User: The target is an AAA family ATPase from Pseudomonas chlororaphis.

Target sequence: MENIAQVINPDDYLETEFGREFTPERNKQAWALAYARLETELARAAAGARLYVVMGVQGAGKSRWVAENAERLGARAIVFDAALPARRHRQRLLALARQYAVPVIGVFVRASLEQALLRNARRALDKRVPEAALKSVFAMLEPPCEAEGFLRVESAGEGDLG

Starting minibinder sequence: NEEEQERILREILSKFSEDQLEELREVLAEKMAEGDNSEREKRFLEILAKVLEEAMAKGGGSGGDEDFEIFIEIITNDDFYFV

Folding the sequences together gives this model.
Amino acid sequence: MENIAQVINPDDYLETEFGREFTPERNKQAWALAYARLETELARAAAGARLYVVMGVQGAGKSRWVAENAERLGARAIVFDAALPARRHRQRLLALARQYAVPVIGVFVRASLEQALLRNARRALDKRVPEAALKSVFAMLEPPCEAEGFLRVESAGEGDLG
Amino acid sequence: NEEEQERILREILSKFSEDQLEELREVLAEKMAEGDNSEREKRFLEILAKVLEEAMAKGGGSGGDEDFEIFIEIITNDDFYFV
Repeated sequence: MENIAQVINPDDYLETEFGREFTPERNKQAWALAYARLETELARAAAGARLYVVMGVQGAGKSRWVAENAERLGARAIVFDAALPARRHRQRLLALARQYAVPVIGVFVRASLEQALLRNARRALDKRVPEAALKSVFAMLEPPCEAEGFLRVESAGEGDLG
Repeated sequence: NEEEQERILREILSKFSEDQLEELREVLAEKMAEGDNSEREKRFLEILAKVLEEAMAKGGGSGGDEDFEIFIEIITNDDFYFV
């Protein structure tokens, strides 16, 4: 019996039998479904549960971080995996978790623009984000901070770190 | 860091036509007039405004309709197009 974190990623709702398909309408529906799933998991949350919000530009390594950590976090953890580059993008998640009294931990996965572009180009064609979108998200990044409402913020990835 | 941010924005905006840059100017003015921007978002918008005026002075690029629409969506929309 696996005892691992529940992972929510809006892009999972964009899958079809022909691969991942992006349109504005599908994206809005995907986010609505992701938020509905999030509220379901928050309503079911056991005492001591935490919401981990995993953030960073596309190609930064968010899915790898999630895969490497889901077992350690355990079945009571909820993981929301999305870019969420600026403070305004995070407020709805934080407000929802507060409504259910579930503390939120921010995980900021850092990568250089060059690394993110390289990794994104290696994705399957249907999962590849347009470079314009990636560059725009990167330019907009605000590192998360506790003042937004996170219990704490963790950094992962290499970015420009030595 | 702001230097890298400026460089990236210059690259992005260099592809937009004069008409697209003018539309971006109008969108940016509306976004900056909103009273609820965080301090970091205000700084981002200031840098974008600077780069926008530089791009307009150069006369714009060939245009990239998909890239322009993506950029506008990202800067104005609370729910993004991609994860």

All structures and outcomes here are computed predictions that have not been tested experimentally.

What happens when the binder takes E11I and I12T?

Advisor: The predicted effect is strongly negative. In the parent sequence, both residues lie in the first helix and meet the target's Lys135: Glu11 forms a salt bridge, and Ile12 rests against it. The mutant removes the charge and shrinks the hydrophobic neighbour, which may undo that pairing. It cannot be placed reliably on the target, so its contacts are unknown.

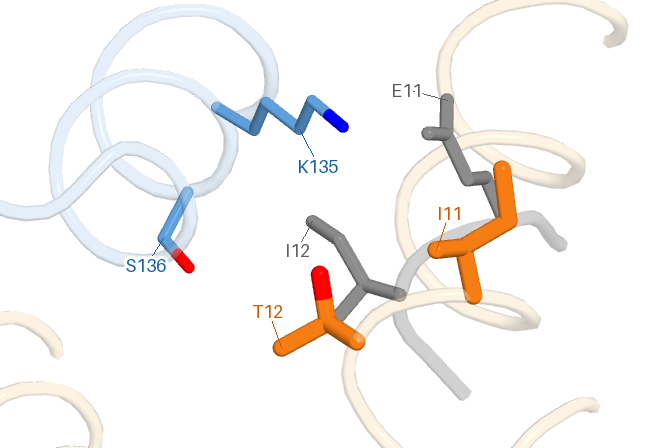
E11I and I12T near the target's Lys135 and Ser136, with old side chains in gray, new ones in orange and target residues in blue. Each close-up shows one of several predicted models, with close polar atoms joined by dashes; the description keeps to bonds found in a majority of the models.

User: What about S38K with F44W?

Advisor: This mutant ranks about level with the parent sequence, which stays. Binder loop residue 38 trades a hydrogen bond to the target's Glu142 for contact with Arg87. In the third helix, Trp44 keeps phenylalanine's contact with the target's Met140 and hydrogen-bonds to the Ala139 backbone. There seems to be room for the larger ring, but the pair brings no net gain.

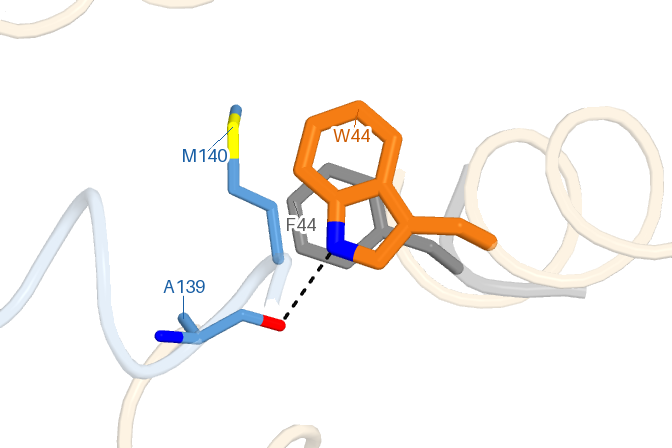
F44W beside the target's Ala139 and Met140.

User: How do T76D and F80M fare?

Advisor: The predicted effect is neutral, so neither is kept. Binder position 76, in the fourth helix, only grazes the target's Arg88 either way. In the binder's tail, Phe80 lies against the target's Ala83, Pro85 and Val137, whereas Met80 meets Trp31, Pro85 and His89. The backbone hydrogen bonds to the target's Asn27 and Trp31 survive. A flexible hydrophobic side chain can apparently stand in for the ring.

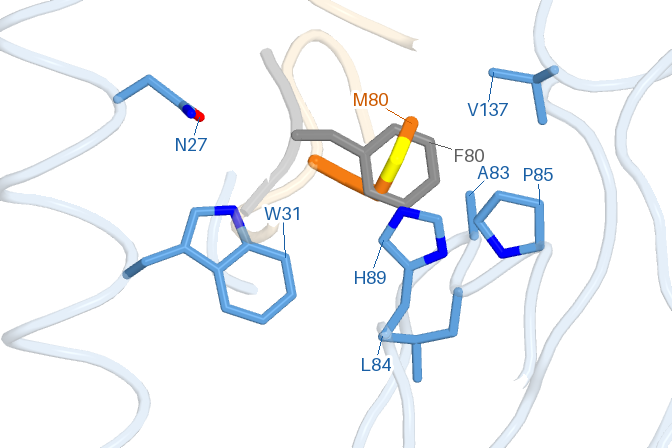
F80M among target residues including Trp31, Ala83, Pro85, His89 and Val137.

User: And F71W together with T76V?

Advisor: That mutant ranks worse. In the binder's fourth helix, Phe71 rests on the target's Ser136 and Trp71 hydrogen-bonds to it instead, while position 76 remains marginal. Elsewhere, the binder's Glu4 and Leu9 lose the target's Phe138 and Ala139, and Ser38 loses its bond to Glu142. The bulkier ring may shift the binder, although the valine could also contribute.

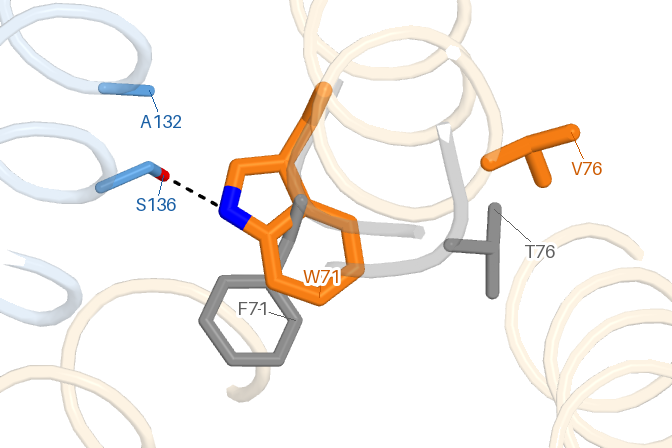
F71W and T76V, with the target's Ala132 and Ser136.

User: What do I8V and D79E do?

Advisor: Their predicted effect is positive, and the mutant becomes the parent sequence. In the binder's first helix, Val8 retains isoleucine's contacts with the target's Lys135 and Phe138 but gives up Leu113. In the tail, Asp79 scarcely reaches the target's Arg92, while Glu79, longer by a methylene group, forms a salt bridge with it. That reach is a plausible source of the gain, though the substitutions are not tested separately.

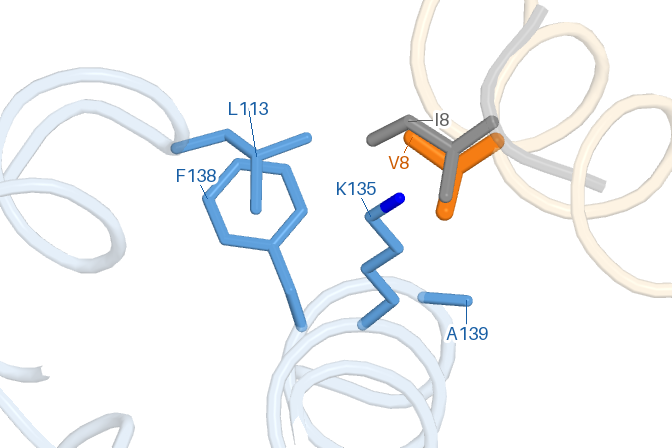
I8V beside the target's Leu113, Lys135, Phe138 and Ala139.

User: What if that sequence takes I74V and E79K?

Advisor: It ranks worse. Lys79 replaces the binder's salt bridge to the target's Arg92 with a like charge, which probably repels. In the fourth helix, Ile74 covers the target's Ala133, Ser136 and Val137. The smaller Val74 keeps only Ser136 of these, while adding Met140 and a backbone hydrogen bond to Arg88. The binder's Ile70 and Phe71 also lose contacts, so looser helix packing may share the blame.

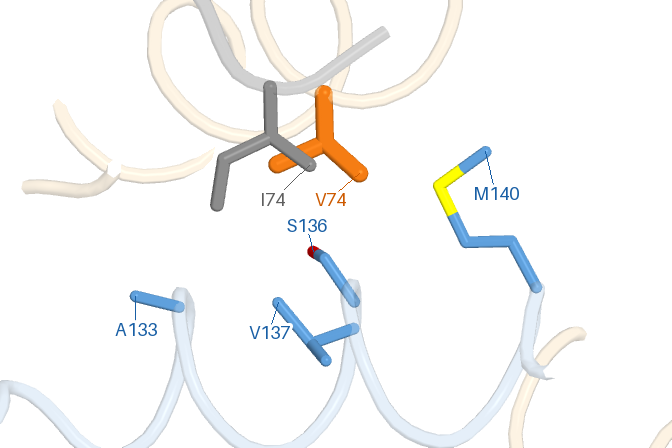
I74V facing the target's Ala133, Ser136, Val137 and Met140.

User: How about D78A and F80R?

Advisor: The predicted effect is negative. In the binder's tail, Ala78 cannot make aspartate's salt bridge to the target's Arg88. Arg80 gives up phenylalanine's contacts with the target's Pro85, His89 and Val137, and its backbone bond moves from Trp31 to Asn27. The binder's Glu79 also loses its salt bridge. Removing an acid and adding a base probably suits this arginine-bearing surface poorly.

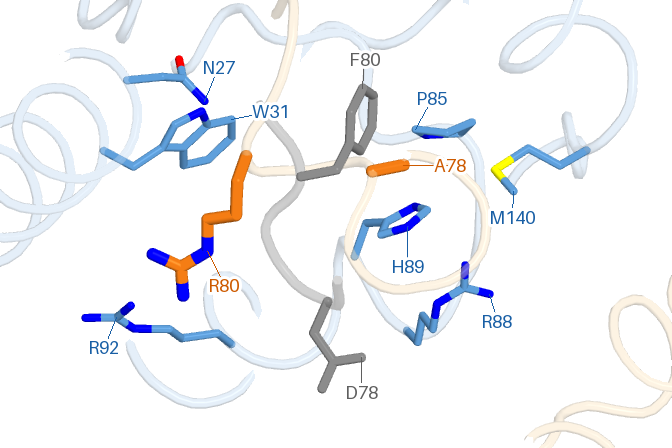
D78A and F80R near the target's Asn27, Trp31, Pro85, Arg88, His89 and Arg92.

User: Do E34A and N77E change anything?

Advisor: The ranking is essentially unchanged, and the parent sequence stays. Binder loop position 34 has no lasting target contact with either residue. At the start of the tail, Asn77 only brushes the target's His89, while Glu77 makes a backbone hydrogen bond to Arg88. That bond needs no particular side chain, and the new acid finds no salt bridge, which may explain the flat result.

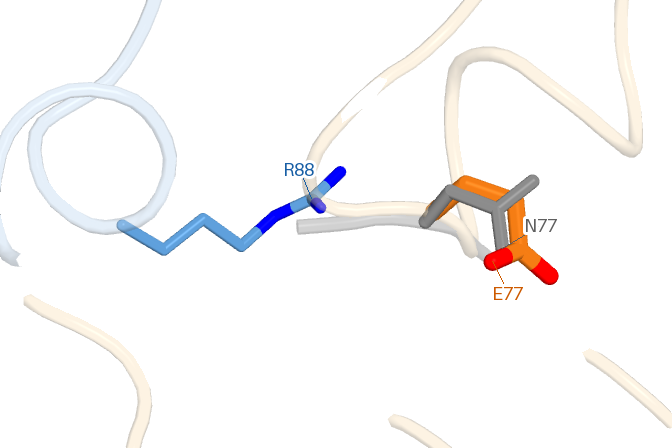
N77E beside the target's Arg88.

User: What comes of L9D with D78Q?

Advisor: This mutant ranks far worse. In the parent sequence, Leu9 of the first helix rests on the target's Ala139, and Asp78 pairs with the target's Arg88. The substitutions put a charge at a hydrophobic contact and remove one from a salt bridge. Either could be costly, but the modelled placement is too uncertain to say what contacts replace them.

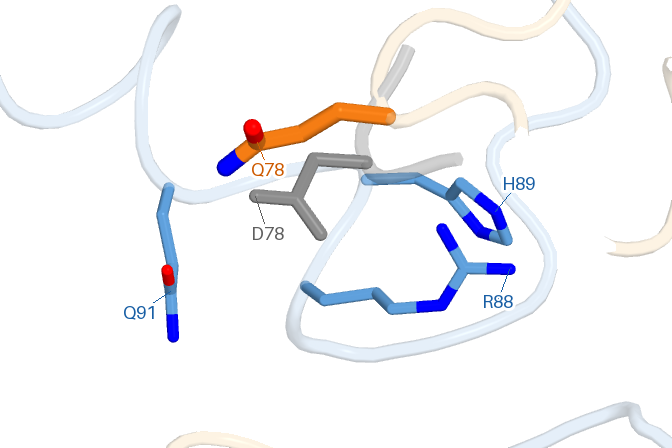
D78Q near the target's Arg88, His89 and Gln91.

User: And N37V plus I70L?

Advisor: The predicted effect is negligible, so they are not carried forward. Binder loop position 37 makes no consistent target contact before or after. In the fourth helix, Ile70 touches the target's Pro130, Ala132 and Ala133, while Leu70 keeps only Pro130. Small gains in the binder's tail may compensate, or this position may simply tolerate either hydrophobic shape.

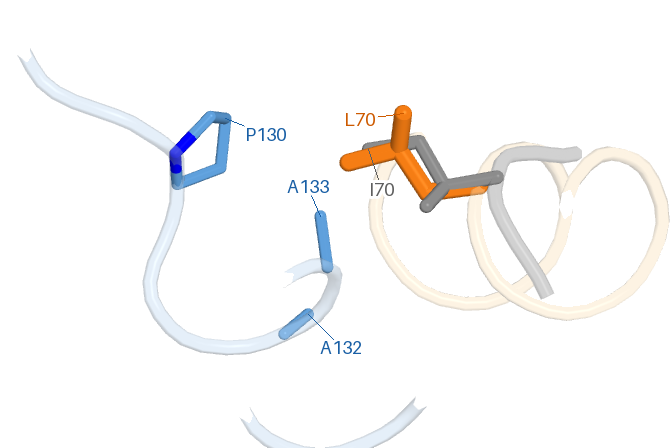
I70L against the target's Pro130, Ala132 and Ala133.

User: How does the binder respond to F80Q and Y81D?

Advisor: It ranks worse. Gln80 merely leans on the target's Trp31, losing phenylalanine's backbone bond there and its contacts with Pro85, His89 and Val137. The binder's Tyr81 lies against the target's Asn27, which Asp81 hardly reaches. Exchanging these aromatic rings for polar groups probably leaves the tail less well seated.

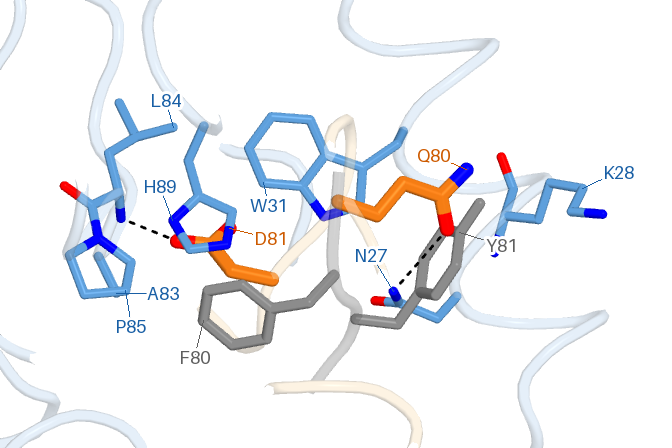
F80Q and Y81D near the target's Asn27, Trp31, Ala83, Pro85 and His89.

User: What about I12K and R40M?

Advisor: The predicted effect is negative, and large. The binder's Lys12 leaves the target's Lys135, where isoleucine sat, and hydrogen-bonds to Ser136 and the Ala132 backbone. The neighbouring salt bridge from the binder's Glu11 to Lys135 disappears. In the third helix, Met40 keeps arginine's contact with the target's Glu142 and adds Pro143. A positive charge near the target's lysine is the likelier problem, though losing the arginine could matter too.

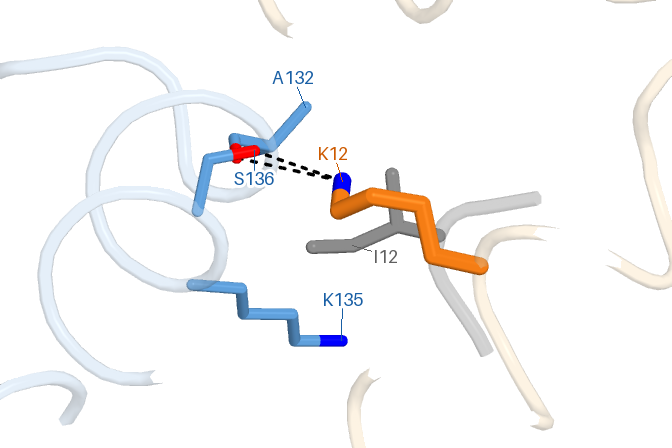
I12K beside the target's Ala132, Lys135 and Ser136.

User: What happens with F82Y and V83S?

Advisor: The mutant ranks better and takes over as the parent sequence. Near the binder's C-terminus, Tyr82 keeps phenylalanine's contacts with the target's Phe22 and Val129, adds Pro130 and Ala133, and makes a backbone hydrogen bond to Gln58. Val83 has no stable partner, whereas Ser83 touches the target's Ala82 and bonds through its backbone to Asp11. Together they appear to settle the end of the tail.

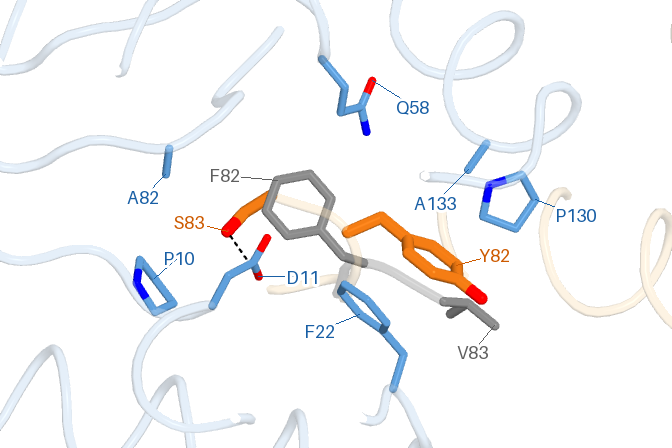
F82Y and V83S among the target's Asp11, Phe22, Gln58, Ala82, Pro130 and Ala133.

User: And if I75L and Y81P are added?

Advisor: The predicted effect is positive, so both join the parent sequence. In the binder's fourth helix, Leu75 settles against the target's Met140, which isoleucine only skims, and the binder's Ile74 gains that contact too. Pro81 still touches the target's Asn27 but loses tyrosine's backbone bond to it, along with contacts to Phe22 and Pro24. Closer packing around the methionine, or a tail stiffened by proline, may outweigh those losses.

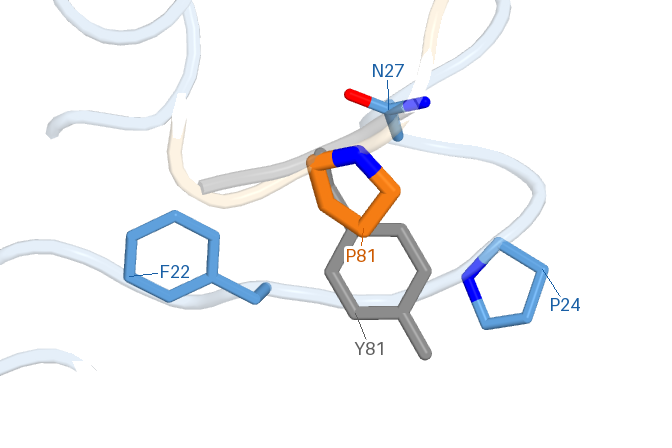
Y81P near the target's Phe22, Pro24 and Asn27.

User: How do Q5R and R40L compare?

Advisor: This mutant ranks much the same, and the parent sequence is retained. In the binder's first helix, Arg5 keeps glutamine's hydrogen bond to the target's Ala139 backbone and adds one to the Leu141 backbone. The binder's Leu40 still touches the target's Glu142 but cannot make arginine's bond to the Pro143 backbone. These changes may cancel, or each may matter little.

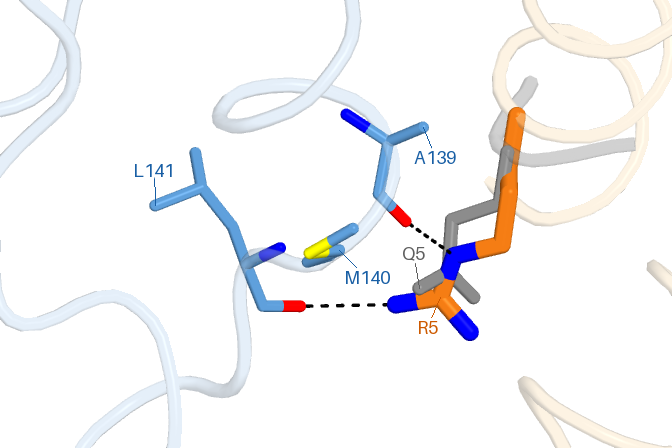
Q5R beside the target's Ala139, Met140 and Leu141.

User: What about R40L paired with F80Y?

Advisor: Here the predicted effect is negative. The binder's Leu40 again loses the bond to the target's Pro143. Tyr80 leaves the patch formed by the target's Ala83, Pro85, His89 and Val137 for Lys28 and Trp31, and the binder's Glu79 loses its backbone bonds to Asn27 and Trp31. Since R40L is tolerated alongside Q5R, the tyrosine is the stronger suspect. Its hydroxyl may fit poorly where phenylalanine sits.

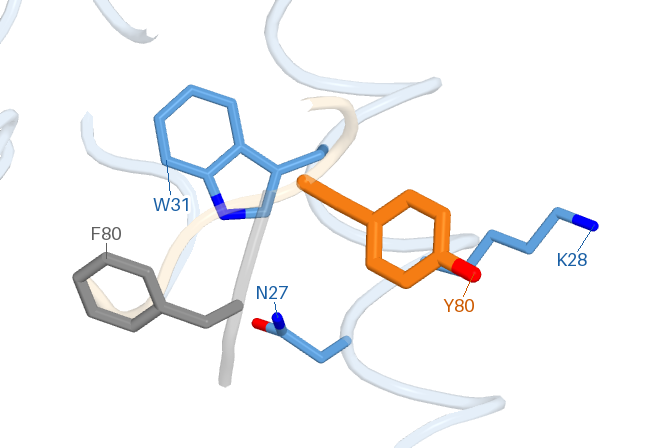
F80Y near the target's Asn27, Lys28 and Trp31, with the old binder laid onto the new pose.

User: What is the outcome of F71Q with E79I?

Advisor: The mutant ranks much worse. The binder's Gln71 hydrogen-bonds to the target's Ser136 in place of phenylalanine's packing. Ile79 still touches the target's Trp31 but loses glutamate's salt bridge to Arg92 and its backbone bonds to Asn27 and Trp31. The binder's Val8 and Ile70 also shed contacts. Weakening both helix packing and the tail's attachment could explain the size of the drop.

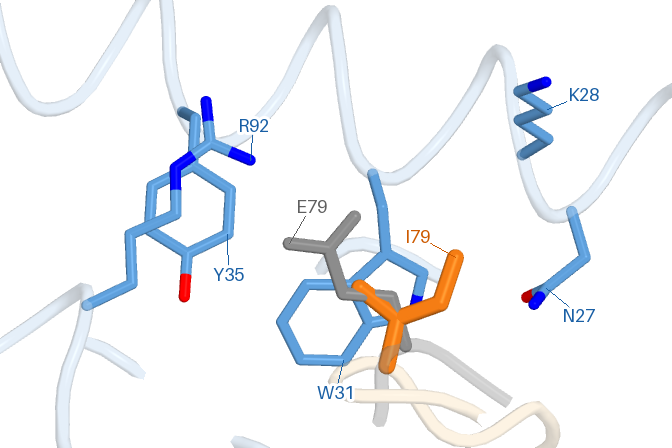
E79I among the target's Asn27, Lys28, Trp31, Tyr35 and Arg92.

User: And I74L with N77F?

Advisor: The predicted effect is negative. The binder's Leu74 keeps isoleucine's contacts with the target's Ser136, Val137 and Met140, loses Ala133, and reaches Pro85 and His89, with a backbone bond to the latter. Position 77 stays peripheral as phenylalanine. Meanwhile, the binder's Glu79 loses its backbone bonds to the target's Asn27 and Trp31. Either substitution may displace the tail, offsetting leucine's wider reach.

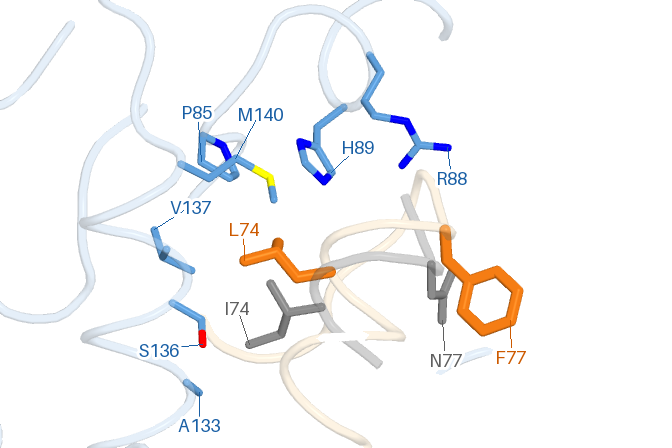
I74L and N77F near the target's Pro85, Arg88, His89, Ala133, Ser136, Val137 and Met140.

User: Which design is best overall, and what does this target want from a binder?

Advisor: The best design carries I8V, I75L, D79E, Y81P, F82Y and V83S. It ranks far better than the starting sequence, and its interface is predicted with confidence.

Final sequence: NEEEQERVLREILSKFSEDQLEELREVLAEKMAEGDNSEREKRFLEILAKVLEEAMAKGGGSGGDEDFEIFIEILTNDEFPYS

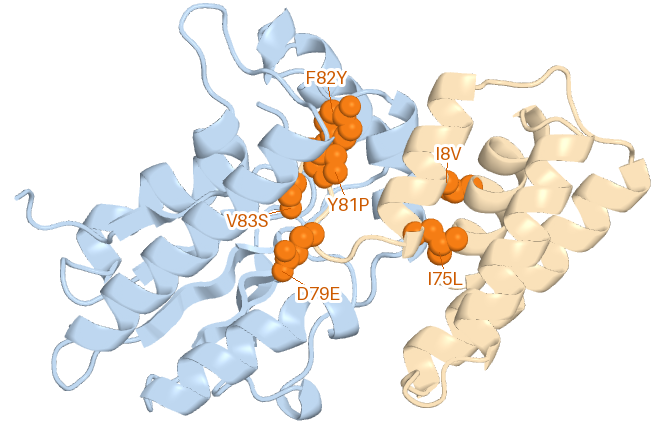
The final complex, with the target in pale blue, the binder in pale orange and side chains that differ from the start as orange spheres.

Because the substitutions come in pairs, individual preferences are inferred. The predictions favor hydrophobic side chains along the target's helix from Ala132 to Met140, supplied by the binder's Val8, Leu9, Ile12, Phe44, Ile70, Phe71, Ile74 and Leu75. Binder positions 44 and 70 appear to accept similar residues, while mutants altering Phe71 or Ile74 rank worse. Acids are favored opposite the target's bases: the binder's Glu11 at Lys135, Asp78 at Arg88 and Glu79 at Arg92.

In the binder's tail, the predictions favor phenylalanine at position 80, with methionine apparently tolerated, against the patch around the target's Pro85. Pro81, Tyr82 and Ser83 follow, with the tyrosine resting on the target's Phe22, Val129 and Pro130.

They argue against removing those acids, placing charges at binder positions 9 or 12, putting arginine, glutamine or tyrosine at position 80, and trading hydrophobic packing for a hydrogen bond to the target's Ser136.